User: The target is the large ribosomal RNA subunit accumulation protein YceD from Sphaerotilaceae.

Target sequence: MKAELNWKPERLDVEAFAKQGARLAGEWPASELTRWVESNLPDQALVPVQWTLTGEWRKSVGAAPEVWLHLDVGAAARLCCQRCLQAFEQQIRFERAFRFVRDEATALELDPEAEEDLLVLSRSFDARELVEDELLLALPIVPMHDDCEPPPIPQGEPEPEQQAEVKPNPFAVLAALRAEPKK

Starting nanobody, numbered sequentially along the chain: QVQLVESGGGMVQPGGSLRLSCAASGFTFSDYGMSWVRRAPGKGPEWVSTIGVIFNYPSYADSVKGRFTISRDNAKNTLYLQMNSLKPEDTALYYCTASEPVGGFIMLDEPDYWGQGTQVTVSS

The predicted pose of the binder on its target:
Amino acid sequence: MKAELNWKPERLDVEAFAKQGARLAGEWPASELTRWVESNLPDQALVPVQWTLTGEWRKSVGAAPEVWLHLDVGAAARLCCQRCLQAFEQQIRFERAFRFVRDEATALELDPEAEEDLLVLSRSFDARELVEDELLLALPIVPMHDDCEPPPIPQGEPEPEQQAEVKPNPFAVLAALRAEPKK
Amino acid sequence: QVQLVESGGGMVQPGGSLRLSCAASGFTFSDYGMSWVRRAPGKGPEWVSTIGVIFNYPSYADSVKGRFTISRDNAKNTLYLQMNSLKPEDTALYYCTASEPVGGFIMLDEPDYWGQGTQVTVSS
Repeated sequence: MKAELNWKPERLDVEAFAKQGARLAGEWPASELTRWVESNLPDQALVPVQWTLTGEWRKSVGAAPEVWLHLDVGAAARLCCQRCLQAFEQQIRFERAFRFVRDEATALELDPEAEEDLLVLSRSFDARELVEDELLLALPIVPMHDDCEPPPIPQGEPEPEQQAEVKPNPFAVLAALRAEPKK
Repeated sequence: QVQLVESGGGMVQPGGSLRLSCAASGFTFSDYGMSWVRRAPGKGPEWVSTIGVIFNYPSYADSVKGRFTISRDNAKNTLYLQMNSLKPEDTALYYCTASEPVGGFIMLDEPDYWGQGTQVTVSS
């Protein structure tokens, strides 16, 4: 019989989690991630956010062990394509690693030289909020799905009648150019 | 009585493909997170892939990303692992595992149930 789990991702004792080398996997309904929901189109129900949390107690010779938390996050965003203006699904997948240090002063001392992201230790760390923050940062600035074209110019638009002669319509050329994506 | 029975292993040349299956019985399959774990000769267990419980997003170990695809068919109580572009390093005994979520998550290092395993051998 498995013992009752003591870990709560929204109130995680990260140091204890790392010391045990624990690894959790779960799925949150999107409704538990309010800022995530608000960053997506409401055209379809959002699929749950899948996550894996891994604790690491990184030992070094001659130095205090380091506390690490590793994230692996998967989600699907409902976004408006900026090329074709249609709703589409964007897969979001990323991995991040965070090193936790004793206090803010230590973080400030290490930050200029650190390549890793630094956070301050807490016995009640909100890893769910961290995952949500990282999801929001992973959203594309200019969403566009693959293999789409700008909306077409309506076919059969009448030519101006003030032109008695049939001449090439320069506005059709300009309209076609405006229908193509610029950048 | 919970049973997890793997099949589909065998010998294959590097670059080849295999599809593993795991037939599950004795529990409500759709309520469980399902994983593949492998044990290479002389090594401990290595987590390969997990597919979730209710909202099925797969996850993979770095060593197999892009080559392996996990899937499940809840109507058939069956878990699958499609293995493409196999390498000699993929040689191992592959186990199907199941975990019931507690508090909305599972511990990947301590599955509730294990199958007997199916051998995959990749050699020229």

Expert: All structures and binding outcomes here are computed predictions, not measurements.

User: Does D109R improve binding to the target?

Expert: No, predicted binding is far worse. D109 in CDR3 only grazes target G21, A22 and R23, yet with arginine the binder has no reliable placement. A positive charge near target R23 may be repelled.

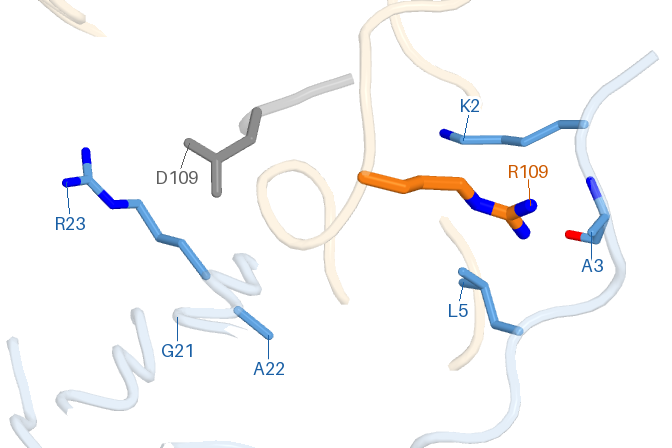
D109R laid onto the earlier pose near target G21, A22 and R23, with the old side chain gray, the new one orange and target residues blue. Throughout, dashed lines are the polar contacts of just the one model drawn; the discussion ignores those that don't recur across predictions.

User: Is F55W/L108Q a stronger or weaker binder than the working design?

Expert: Much weaker, as modelled. F55 in CDR2 rests against target E27 and P48, while L108 in CDR3 lies against target R23 and A25. The variant finds no convincing pose. Extra bulk at 55 or polarity at 108 could be responsible.

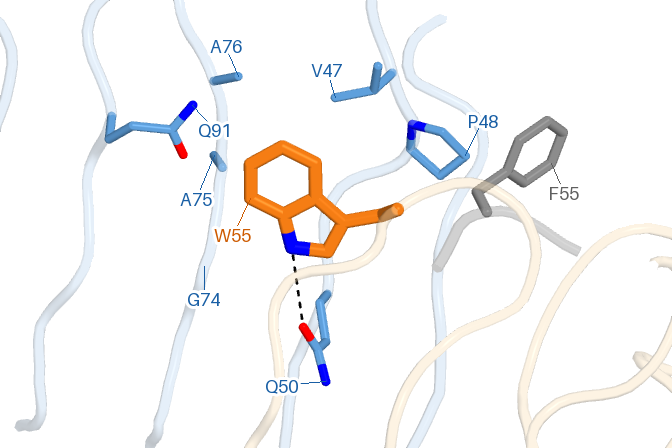
F55W beside target V47, P48 and Q50.

User: Does M107V/L108M make the association less stable?

Expert: No, predicted stability is about the same, so the working design stands. V107 keeps methionine's contact with target L24 but loses L5. M108 reproduces leucine's packing and its backbone hydrogen bond with target R23. Both positions seem to accept another nonaromatic hydrophobic residue.

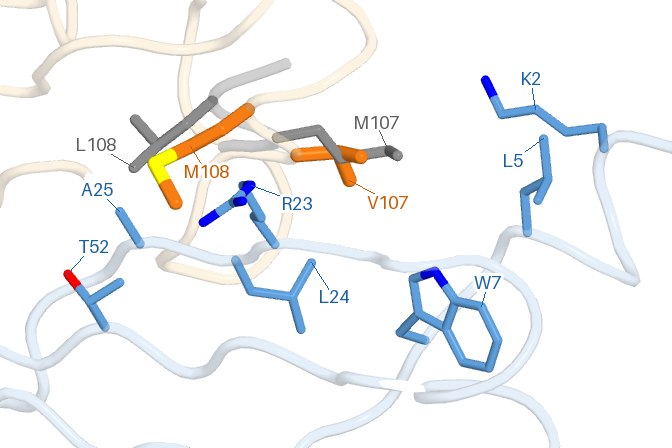
M107V/L108M with target L5, R23, L24 and A25.

User: Is the M107F version a better binder than the working design?

Expert: No, it is predicted to be far poorer. M107 sits against target L5 and L24, and phenylalanine leaves the binding mode uncertain. A rigid ring may not fit where flexible methionine or small valine does.

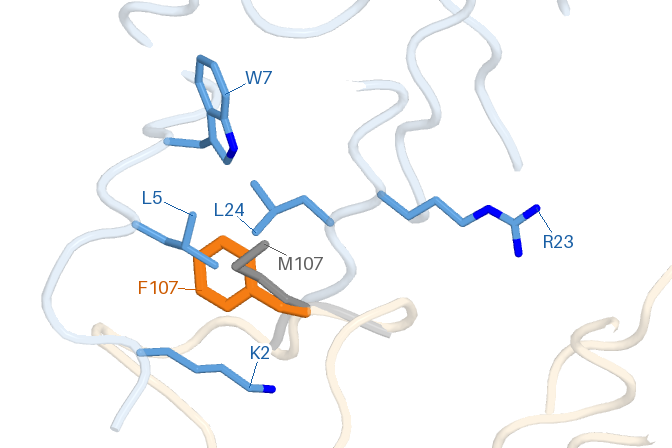
M107F near target L5, W7 and L24.

User: Does I54R improve binding?

Expert: No, it is roughly neutral in the prediction and is not kept. Either side chain at this CDR2 position only brushes target E27, so the opposite charges yield no salt bridge. Binder Y57 gains a hydrogen bond to the backbone of target A75, without evident benefit.

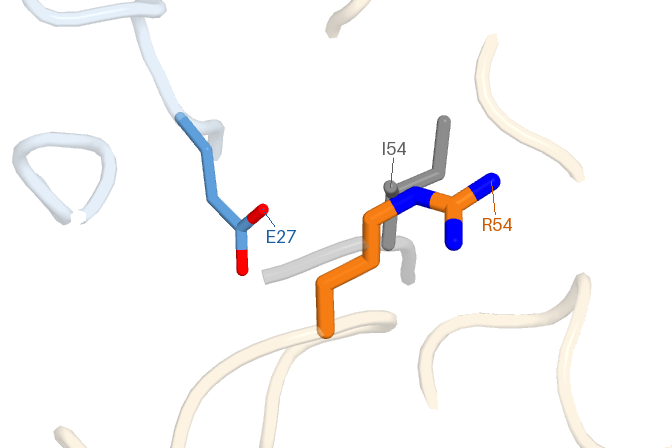
I54R next to target E27.

User: Which describes G52A, stronger or weaker?

Expert: Stronger, by prediction, and it joins the working design. G52 in CDR2 hardly reaches target E27, whereas alanine packs against it. The methyl group may fill a small gap or steady the loop, since alanine allows fewer backbone conformations than glycine.

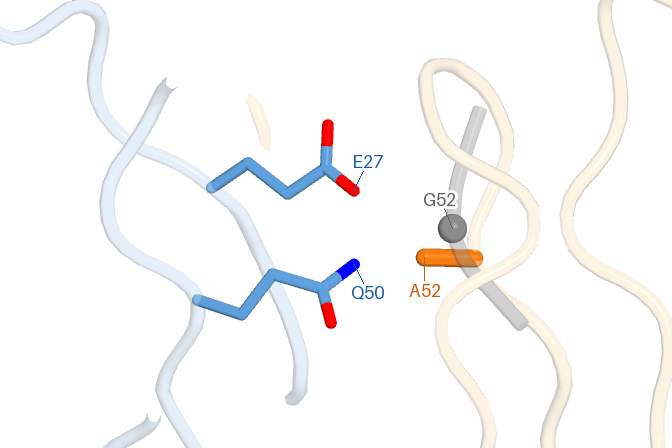
G52A with target E27 and Q50.

User: Does D109Y destabilize the association?

Expert: Yes, the computed association is far less stable. In the working design, D109 now hydrogen-bonds to the backbone of target R23, and tyrosine gives no dependable pose. Together with the arginine round, this suggests that the site suits a short acidic side chain better than a large one.

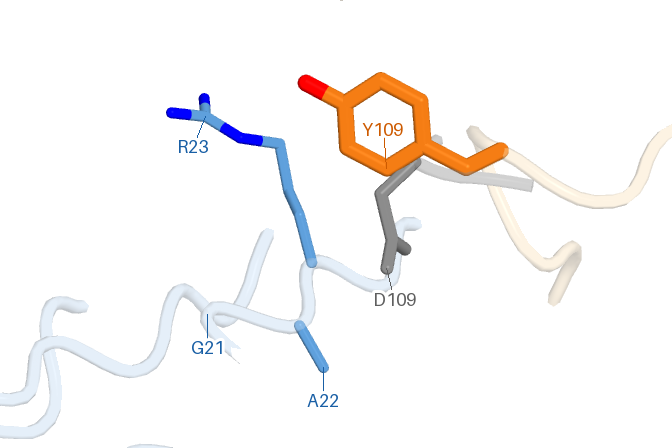
D109Y beside target G21, A22 and R23.

User: Is Y57D/G104D a better binder than the working design?

Expert: No, it is expected to be much poorer, with no clear bound arrangement. Y57 in CDR2 contacts target Q50 and R93, while G104 in CDR3 shares a backbone hydrogen bond with target E27. Losing the ring could hurt, as could placing an acid near that glutamate, but this round cannot separate them.

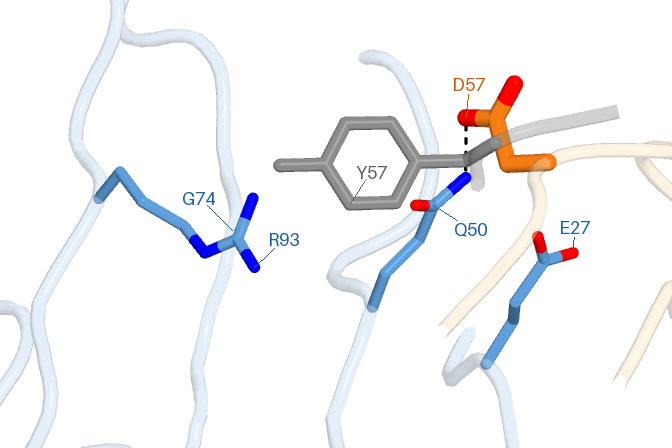
Y57D near target Q50, G74 and R93.

User: Does I106Y improve binding?

Expert: Yes, predicted binding improves, and the replacement is carried forward. Like isoleucine, this CDR3 tyrosine lies against target A25 and pairs with its backbone. The gains appear in CDR2, where V53 adds a backbone hydrogen bond to target E27 and F55 meets target G74 and A76. The larger residue may subtly reseat the binder.

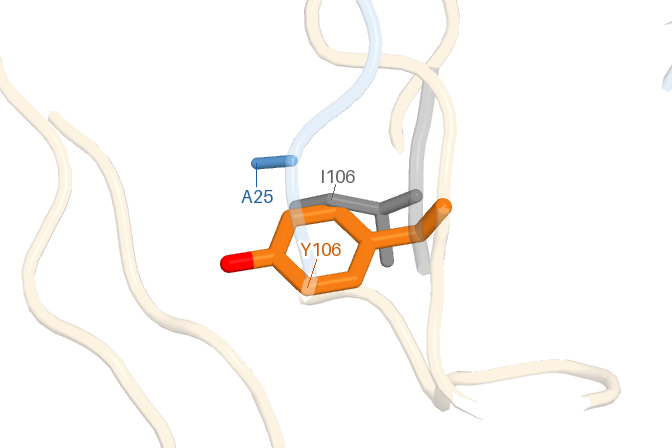
I106Y with target A25.

User: Is F105I stronger or weaker than the working design?

Expert: Neither; it is modelled as equivalent, and F105 stays. This CDR3 ring nestles among target L5, W7, P9, L24 and W51, and isoleucine reaches all but W7. Elsewhere, binder F55 and Y57 lose backbone hydrogen bonds while I54 and D109 gain packing. Hydrophobic bulk may matter more here than aromaticity.

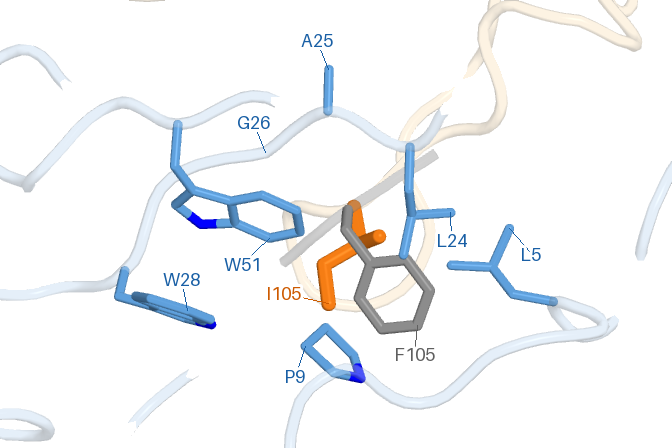
F105I among target L5, P9, L24 and W51.

User: Does Y57F/P58T make the association less stable?

Expert: No, it is predicted to become far more stable, and both replacements enter the working design. Y57 packs against target G74 and R93, with a backbone hydrogen bond to Q50. F57 lacks that bond but spreads across target Q50, W51, D72, V73, G74 and R93. T58 retains proline's backbone hydrogen bond to target R93. Binder L108 also gains target L24, while A52 and V53 lose their contacts with target E27.

Removing the hydroxyl may let the ring settle onto the target's strands, and removing proline may relax the backbone. Neither replacement can be credited alone.

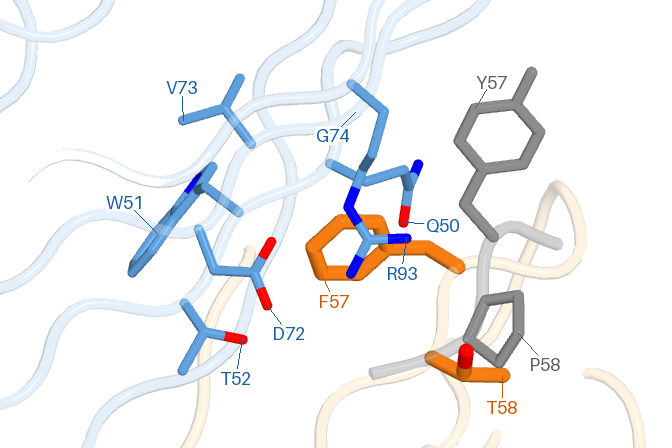
Y57F/P58T with target Q50, W51, D72, V73, G74 and R93.

User: Does V102F improve binding?

Expert: No, it makes computed binding far worse. V102 in CDR3 only skims target K2 and L5, whereas phenylalanine packs against L5. That added contact does not explain the decline.

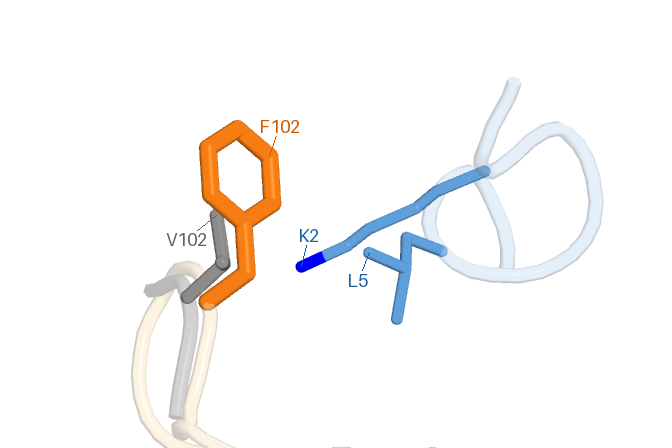
V102F near target K2 and L5.

User: Is Y106N a stronger binder or a weaker one?

Expert: A far weaker one, by prediction. Y106 both packs and pairs backbones with target A25, but asparagine yields no trustworthy pose. Since isoleucine also serves here, the backbone pairing may need support from a sizeable nonpolar surface.

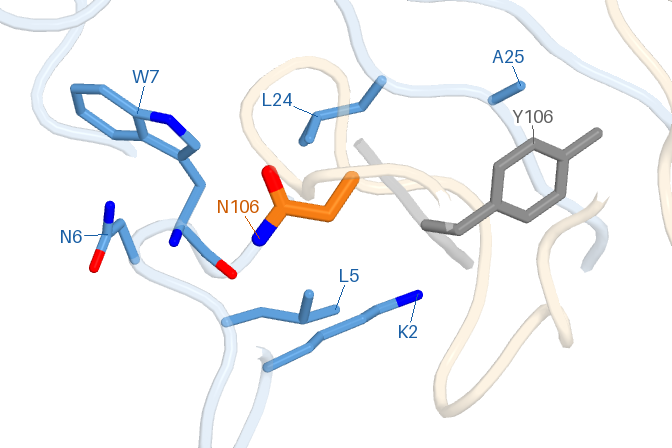
Y106N laid onto the earlier pose near target L24 and A25.

User: Does Y106N/M107Y make the complex less stable?

Expert: Yes, much less stable in the model. The working design holds target A25 through Y106 and target W7 and L24 through M107, while this variant cannot be placed with confidence. Y106N is already damaging alone, so the round shows only that M107Y does not rescue it.

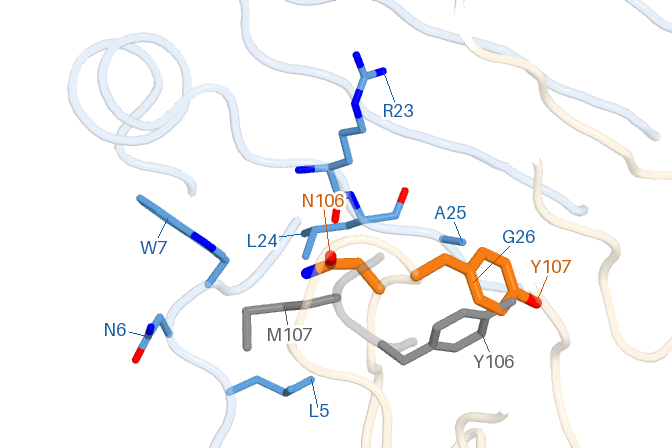
Y106N/M107Y laid onto the earlier pose near target W7, L24 and A25.

User: Is S59H/G104N a better binder than the working design?

Expert: No, it is predicted to be far poorer. S59 in CDR2 scarcely meets target T52 and D72, while histidine packs against and hydrogen-bonds to both. N104 keeps the backbone bond with target E27, though binder L108 loses target L24. These contacts hardly account for so large a drop. Both variants replacing G104 fare badly, so the loop may need glycine's flexibility, but neither isolates that change.

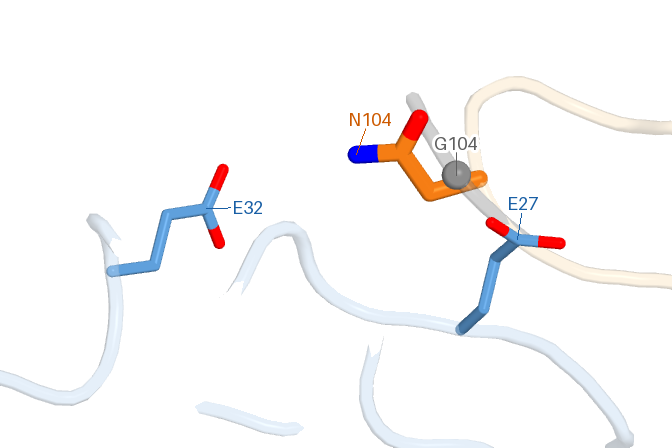
G104N beside target E27 and E32.

User: Does Y106L/M107H improve binding?

Expert: No, predicted binding is worse. L106 preserves the contacts with target A25, while H107 keeps target L24 but trades W7 for K2. Binder F105 also loses target W7, F55 loses target V47, and G104 loses its backbone bond with target E27. Binder D62 also comes near the like-charged target E95. A polar ring at 107 may disturb the hydrophobic patch, although losing Y106 could contribute.

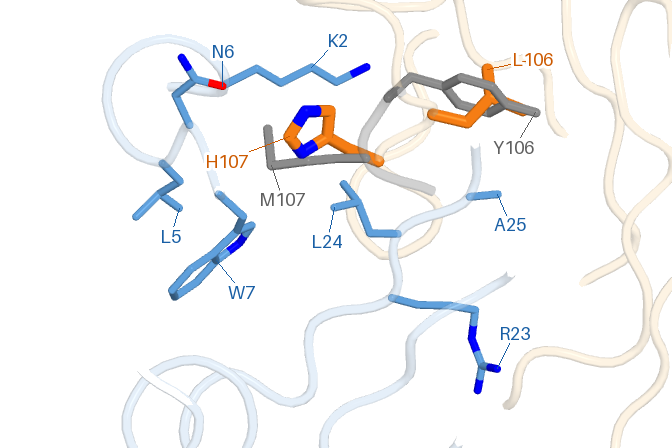
Y106L/M107H with target K2, W7, L24 and A25.

User: Which design comes out best overall?

Expert: The G52A/Y57F/P58T/I106Y variant, which has a confidently modelled interface and is predicted to bind far better than the start.

Final sequence: QVQLVESGGGMVQPGGSLRLSCAASGFTFSDYGMSWVRRAPGKGPEWVSTIAVIFNFTSYADSVKGRFTISRDNAKNTLYLQMNSLKPEDTALYYCTASEPVGGFYMLDEPDYWGQGTQVTVSS

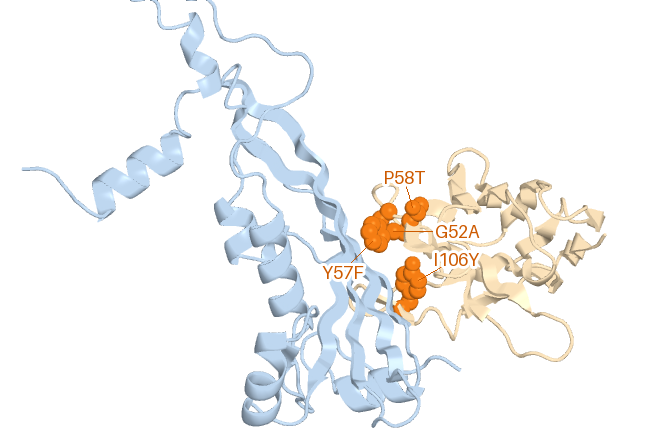
The final complex, with the target pale blue, the binder pale orange and the G52A/Y57F/P58T/I106Y side chains as orange spheres.

User: What does this target want from a binder?

Expert: The predictions favor a CDR3 that runs along the target's strand, with the backbones of G104, Y106 and L108 bonded to target E27, A25 and R23. They favor phenylalanine or isoleucine at 105 for the hydrophobic patch around target L24 and W51, tyrosine at 106, and nonaromatic hydrophobic side chains at 107 and 108.

In CDR2, they favor alanine at 52 and the F57/T58 pair, whose ring lies across the strands bearing target Q50, G74 and R93. Binder F55 adds packing against target V47, and framework W47 against target R23. Polar contacts complete the interface: binder D109 bonds to the backbone of target R23, while binder K65 and D112 form salt bridges with target E95 and K2.

The predictions argue against large residues at binder position 109, phenylalanine at 102 or 107, and asparagine at 106. Less certainly, because the evidence comes from paired replacements, they also discourage replacing G104, enlarging F55, or putting aspartate at 57 or glutamine at 108.